# Side chains at the interface of a minibinder and a tautomerase

A tryptophan on one strand of the target, a tautomerase, offered a binder both a backbone to hydrogen-bond with and a broad ring to lean against. The site also took in the rest of that strand, a largely hydrophobic helical face and several loop residues.

Target sequence: MPLVNVDLWEGRKVDEKKKLVAGITNLFVEITGCPKEAVTVIIRDVPKHNWGIGGELSSEKFKDE

Starting minibinder, 93 residues: SIDEEGGLAIVTELQHEDDPSRIRRIVIMASVFADADNATPLEATLLSAEVRDGVLYGRFRLLLKDKDGRKFMFVLSEEIFLNGEGYRIIRAN

Co-folded model of the target and the binder:
Amino acid sequence: MPLVNVDLWEGRKVDEKKKLVAGITNLFVEITGCPKEAVTVIIRDVPKHNWGIGGELSSEKFKDE
Amino acid sequence: SIDEEGGLAIVTELQHEDDPSRIRRIVIMASVFADADNATPLEATLLSAEVRDGVLYGRFRLLLKDKDGRKFMFVLSEEIFLNGEGYRIIRAN
Repeated sequence: MPLVNVDLWEGRKVDEKKKLVAGITNLFVEITGCPKEAVTVIIRDVPKHNWGIGGELSSEKFKDE
Repeated sequence: SIDEEGGLAIVTELQHEDDPSRIRRIVIMASVFADADNATPLEATLLSAEVRDGVLYGRFRLLLKDKDGRKFMFVLSEEIFLNGEGYRIIRAN
């Protein structure tokens, strides 16, 4: 039973998260052949200042975005 | 990365350890995470992939731009493939 953990930049609306969950669920049904009900997706919102890439915070690297 | 289909994708190739002619290729098109009308994939990065106890695990980072020009990024961490028994990863990008 797939468990998909998602770390996501804070700021997506509930409706946008719903689409993301649906898209991820459909992908794993396709890859694994499991029923939709077997796929669990957990989203954690992460502020950009808690998200580093290449030694830089996303709040600085993606300023104004 | 960009695959042979010309779309932004994450590609993992596995080879059976006892039969080199048995190749499995898993392609995850970044477009599967976009709404049909609302988001454009900008980057797709495979952060890690491994076979452990016959299971393929992966972590992927995606950057997308929605129709309003706003970017959002996420990392997926999951079991990718329930049956990887006897296979090893030979290419991942």

None of these binders was made or assayed, and their structures and binding effects are all predictions.

At the start, the binder's sixth strand paired with the target's strand through backbone hydrogen bonds to N5, D7 and that tryptophan, W9. The binder's third strand and first helix covered the target's helical residues I24, L27 and I31. Each trial made one or two replacements in the binder and was compared with the running best, initially the starting design.

## Trial 1: F33→E/L76→S

Binder F33, in the first helix, rested against target I24 and L27, while L76, in the sixth strand, also touched I24. Predicted affinity fell. Both new residues only grazed the target, and binder I28 lost its hold on target L27 and I31. Polar groups probably suited this hydrophobic face poorly, though neither replacement was tried alone.

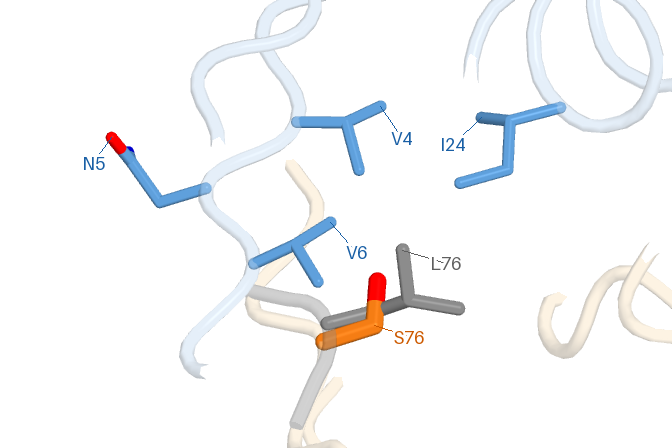
L76→S is shown with the old side chain in gray, the new one in orange, and target V4, N5, V6 and I24 in blue. In every panel, a dashed line is a polar contact in that particular model; the text follows the consensus of the predictions, so the two can differ.

## Trial 2: N38→Q

N38 sat in a binder loop without lasting contact with the target. Lengthening it to glutamine left predicted affinity about the same. The new amide found no regular partner either, which likely explains the indifference.

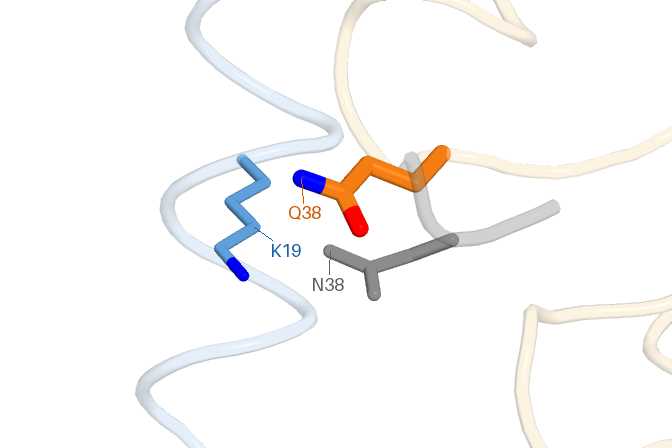
N38→Q is shown with target K19.

## Trial 3: V32→Q/M73→F

V32, in the binder's first helix, touched target L27. M73, in the sixth strand, made a backbone hydrogen bond with target W9 and nestled among W9, W51, I53 and F62. Predicted affinity fell sharply. Both new side chains kept their neighbors, but the backbone bond was gone. A rigid ring may have disturbed the strand pairing where flexible methionine fitted, although the polar glutamine could also have contributed.

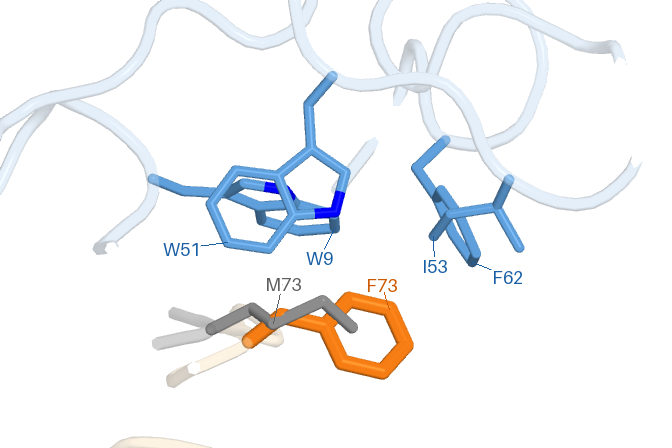
M73→F is shown among target W9, W51, I53 and F62.

## Trial 4: L76→I/S77→F

In the binder's sixth strand, L76 touched target I24 and S77 paired with the backbone of target N5. There was little change in predicted affinity. Isoleucine met target V6 instead, and phenylalanine preserved the pairing without adding contacts of its own. Backbone hydrogen bonds need no particular side chain, which may explain the tolerance.

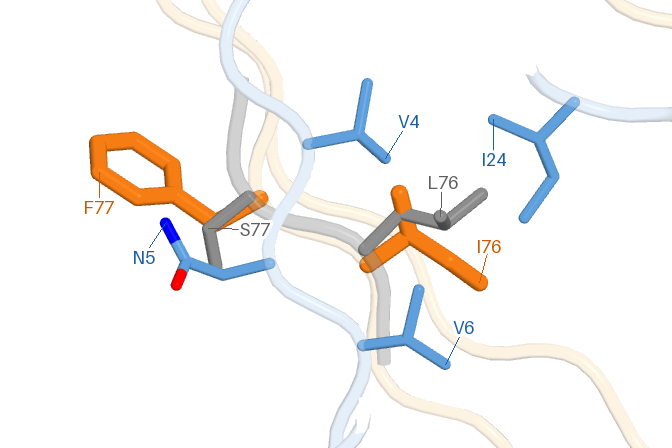
L76→I/S77→F is shown with target V4, N5, V6 and I24.

## Trial 5: M73→A

This time binder M73, with its contacts to target W9, W51, I53 and F62, was replaced alone. The result was a large fall in predicted affinity. Alanine still touched W9 and kept the backbone bond, but could not reach the other three residues. Strand pairing was apparently insufficient without a side chain filling this largely aromatic cluster.

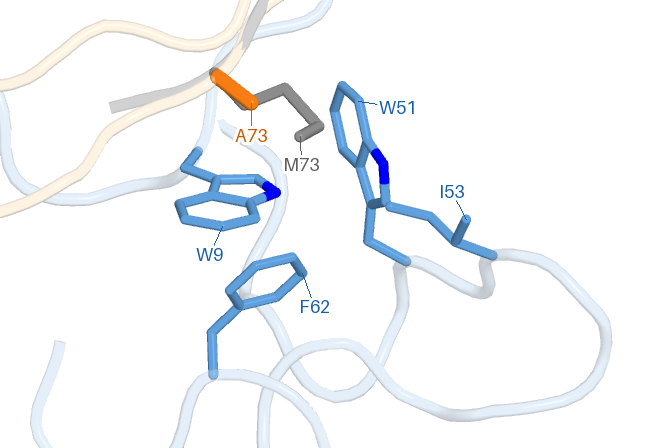
M73→A is shown among target W9, W51, I53 and F62.

## Trial 6: F74→L

Binder F74, on the opposite face of the sixth strand from M73, touched target V6, L8 and L20. Predicted affinity rose, and the variant became the running best.

Leucine retained only the contact with L8. Elsewhere, binder F33 reached target L20, binder I26 met target I31, and binder R24 hydrogen-bonded to the backbone of I31. The smaller hydrophobic side chain may have let the surrounding interface settle more favorably, so a residue's own contacts can be a poor guide to its effect.

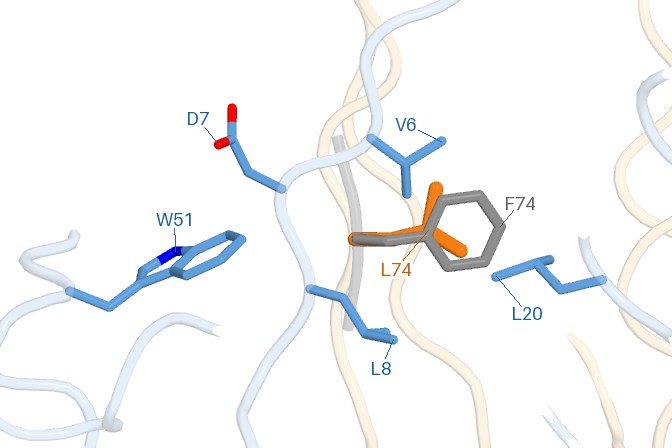
F74→L is shown with target V6, D7, L8, L20 and W51.

## Trial 7: L74→M/F81→L

The binder's new L74 lay against target L8, and F81, farther along the strand, against target M1. Replacing both brought a fall in predicted affinity. Methionine regained target V6 and L20, while leucine at 81 merely brushed M1. The cost could have come from renewed crowding at 74, looser contact at 81, or both.

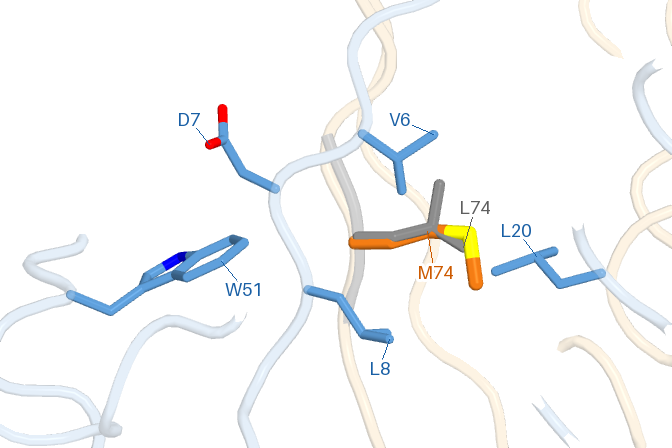
L74→M is shown with target V6, D7, L8, L20 and W51.

## Trial 8: F33→I/K71→H

Binder F33 now touched target L20 and I24, and K71, in the sixth strand, formed a salt bridge with target E65. Predicted affinity held about level. Isoleucine covered target I24 and L27, while histidine hydrogen-bonded to E65 and touched target F62. The pair seemingly traded old interactions for comparable ones, and it was not carried forward.

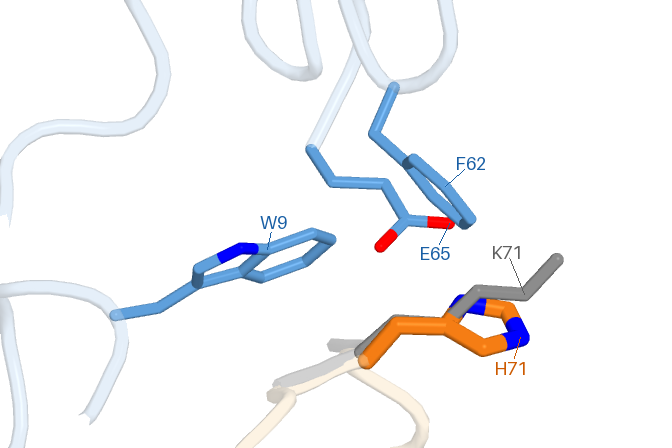
K71→H is shown with target W9, F62 and E65.

## Trial 9: L74→K/F81→S

Binder L74 and F81, the partners of target L8 and M1, received a charged and a small polar side chain respectively. Predicted affinity fell steeply. The binder could no longer be placed reliably, so its contacts were unknown. Burying lysine's charge among hydrophobic residues is a plausible cause, perhaps compounded by losing the ring at 81.

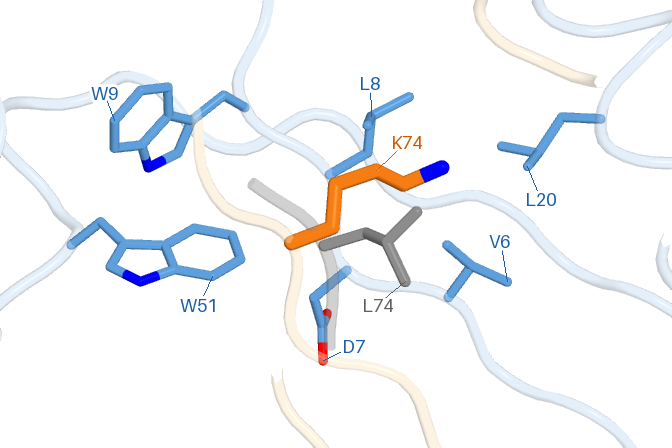
L74→K is overlaid on the earlier design's pose, with target V6, D7, L8, W9, L20 and W51.

## Trial 10: I26→E/V75→W

I26, in the binder's third strand, touched target I31. V75, in the sixth, paired with the backbone of target D7 and leaned on W51. A large fall in predicted affinity followed, and the bound arrangement was uncertain. Either a charge beside I31 or a bulky ring against W51 might have disrupted the fit.

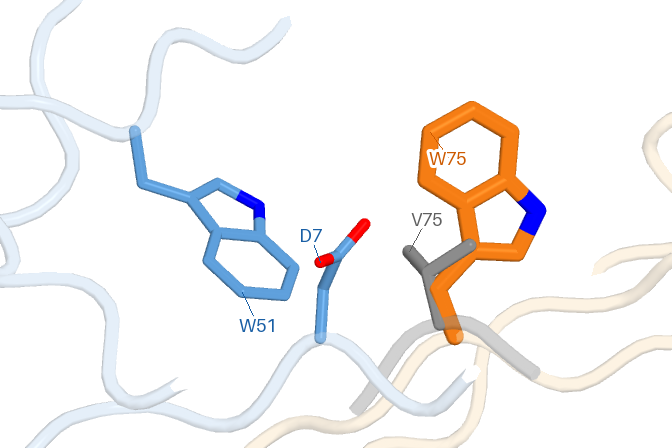
V75→W is shown with target D7 and W51.

## Trial 11: V27→A/A36→Y

The binder's third-strand V27 grazed target L27, and its loop residue A36 touched target K19. With these replacements, predicted affinity fell. Alanine made no lasting contact, whereas tyrosine spread over target K19, L20 and G23 and hydrogen-bonded to the G23 backbone. However, binder R24 lost its bond to target I31, and binder I28 left target L27. Those third-strand losses may have outweighed the gains.

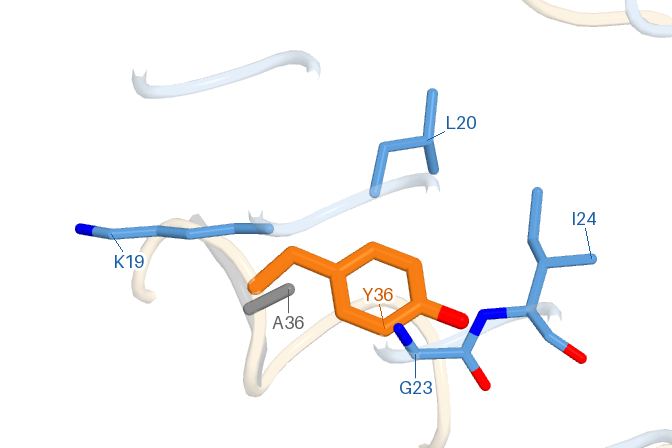
A36→Y is shown with target K19, L20, G23 and I24.

## Trial 12: F72→Y

F72, in the binder's sixth strand, lay against R12 in a target loop. When its ring gained a hydroxyl, predicted affinity fell. Tyrosine still touched R12. Binder D35 gained a salt bridge with R12 but approached the like-charged target E16, and binder R24 lost its bond to target I31. These mixed changes gave no clear explanation.

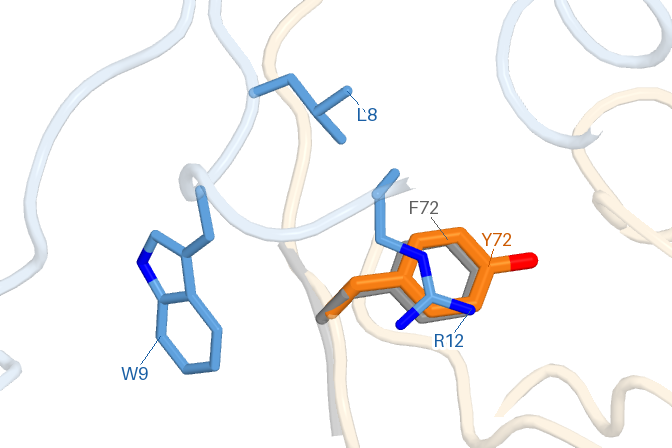
F72→Y is shown with target L8, W9 and R12.

## Trial 13: D37→V/E79→D

Binder D37, in a loop, touched target E16, while E79, in the sixth strand, paired with the backbone of target L3. Predicted affinity was essentially unchanged. Valine touched both E16 and L20 of the target, but aspartate lost the backbone bond. Removing an acid beside E16 may have offset the shortened strand pairing.

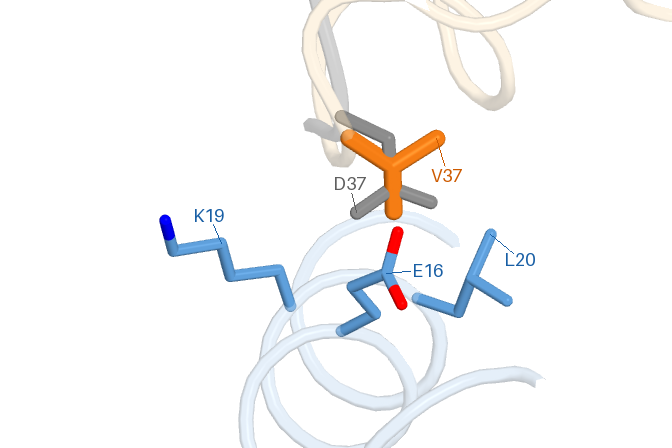
D37→V is shown with target E16, K19 and L20.

## Trial 14: F72→V/E79→Y

Binder F72 bordered target R12, and binder E79 was bonded to the backbone of target L3. Predicted affinity fell for this pair. Both new side chains touched the same partners, but tyrosine lacked the backbone bond. Since trial 13 tolerated that loss, suspicion leans toward removing the flat ring beside the arginine, though the valine was not tried alone.

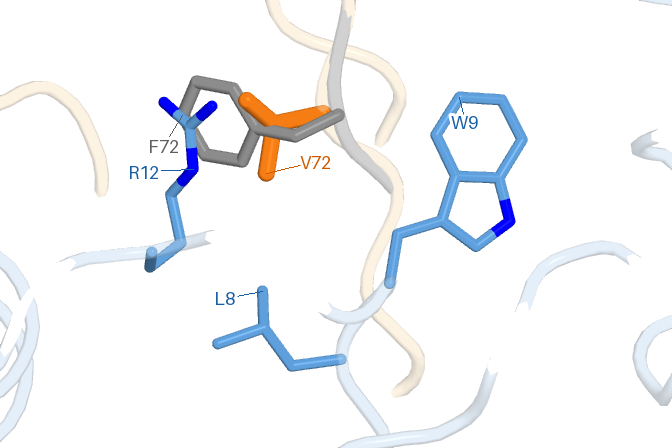
F72→V is shown with target L8, W9 and R12.

## Trial 15: V75→H

Binder V75 joined the backbone of target D7 and touched W51. With histidine there, predicted affinity fell. Both interactions survived, but binder L74 lost target L8 and binder F81 lost target M1. Accommodating the larger ring may have shifted the strand, with effects several residues away.

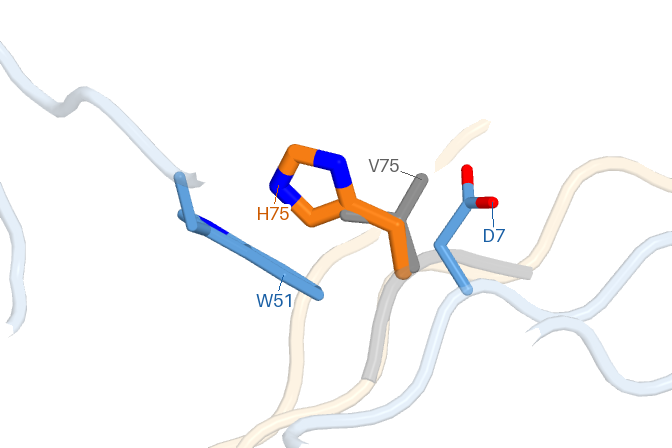
V75→H is shown with target D7 and W51.

## Trial 16: R61→L/L76→E

R61, in the binder's fifth strand, scarcely reached target I53, whereas binder L76 sat against target V4 and I24. Predicted affinity fell a long way, and no dependable model of the complex emerged. Glutamate seems the likelier cause, because stripping water from a carboxylate in hydrophobic surroundings is costly, but an effect at 61 cannot be excluded.

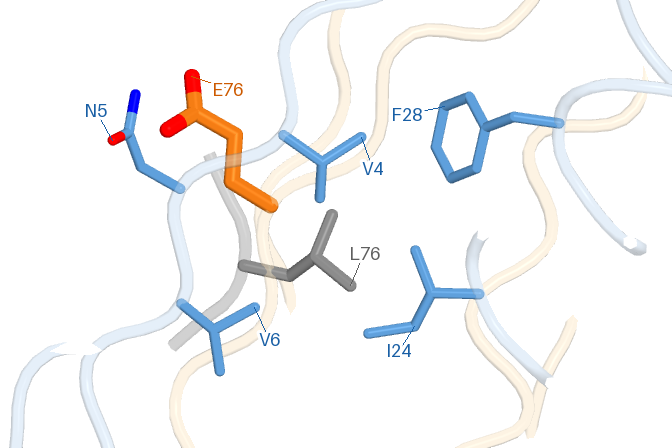
L76→E is overlaid on the earlier design's pose, with target V4, N5, V6, I24 and F28.

## Trial 17: M29→P/F81→P

M29, in the binder's third strand, had no consistent target partner, and binder F81 touched target M1. The two prolines produced a rise in predicted affinity and joined F74→L in the running best.

Binder P29 met target L27, and P81 touched target M1 and P2. Target I24 gained binder V32 as a neighbor and lost binder L76. Proline often disrupts strands because it lacks a backbone amide hydrogen, but here its compact, rigid ring may have improved the fit. The gain cannot be assigned to either replacement alone.

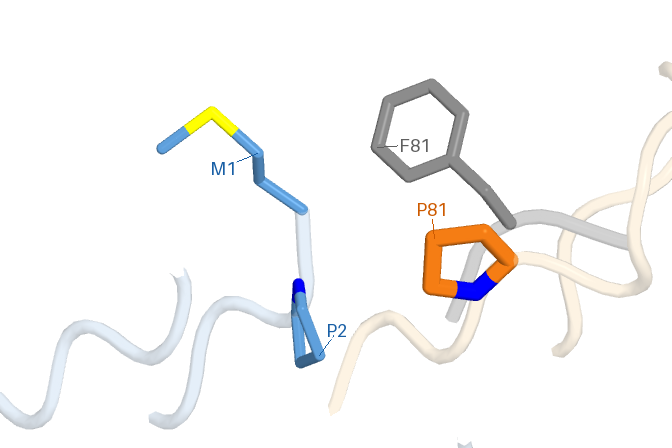
F81→P is shown with target M1 and P2.

## Trial 18: E78→D

E78, in the binder's sixth strand, rested against F28 on the target's helix. Shortening it hardly moved predicted affinity. Aspartate kept both the charge and the contact, suggesting that the extra methylene contributed little.

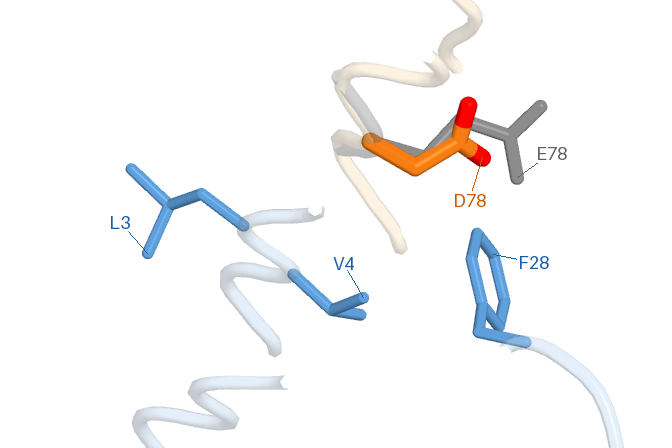
E78→D is shown with target L3, V4 and F28.

## Trial 19: V75→T/L76→V

Binder V75 engaged target D7 and W51, and binder L76 now touched target V4. Predicted affinity stayed roughly where it was, and the running best was retained. Threonine, close to valine in shape, kept the backbone bond and the W51 contact, while valine at 76 only skimmed the target's strand. Compact, uncharged replacements were apparently tolerable here.

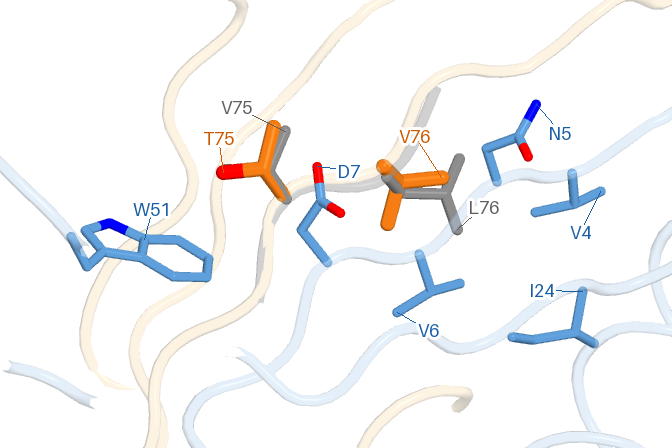
V75→T/L76→V is shown with target V4, N5, V6, D7, I24 and W51.

## The overall best design

The best of the series came from trial 17 and carried M29→P/F74→L/F81→P. Its predicted affinity was far above that of the start, and its interface was modelled with confidence.

Final sequence: SIDEEGGLAIVTELQHEDDPSRIRRIVIPASVFADADNATPLEATLLSAEVRDGVLYGRFRLLLKDKDGRKFMLVLSEEIPLNGEGYRIIRAN

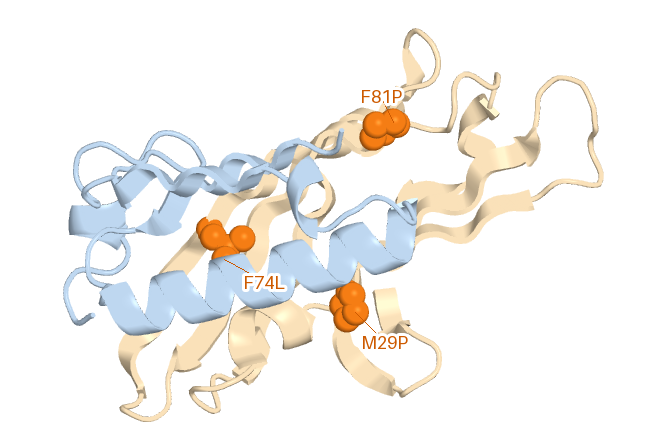
The final complex is shown with the target in pale blue, the binder in pale orange, and the side chains of M29→P/F74→L/F81→P as orange spheres.

## What this target wants from a binder

The predictions favored a paired strand, with binder positions 73, 75, 77 and 79 hydrogen-bonded to the backbones of target W9, D7, N5 and L3. Along it, they preferred methionine at 73 to fill the cluster around target W9, leucine at 74 against target L8, and phenylalanine at 72 beside target R12. Compact valine or threonine suited 75, and an aliphatic residue suited 76.

Across the target's helix, the favored design kept hydrophobic side chains at binder positions 26, 28, 32 and 33. Prolines at 29 and 81 were favored as a pair, while conservative replacements at 38 and 78 made little difference.

The predictions argued against truncating binder position 73, adding a hydroxyl at 72 or putting a ring at 75. With less certainty, because those replacements came in pairs, they also disfavored a ring at 73 and charges at 26, 33, 74 or 76, where the binder faced hydrophobic parts of the target.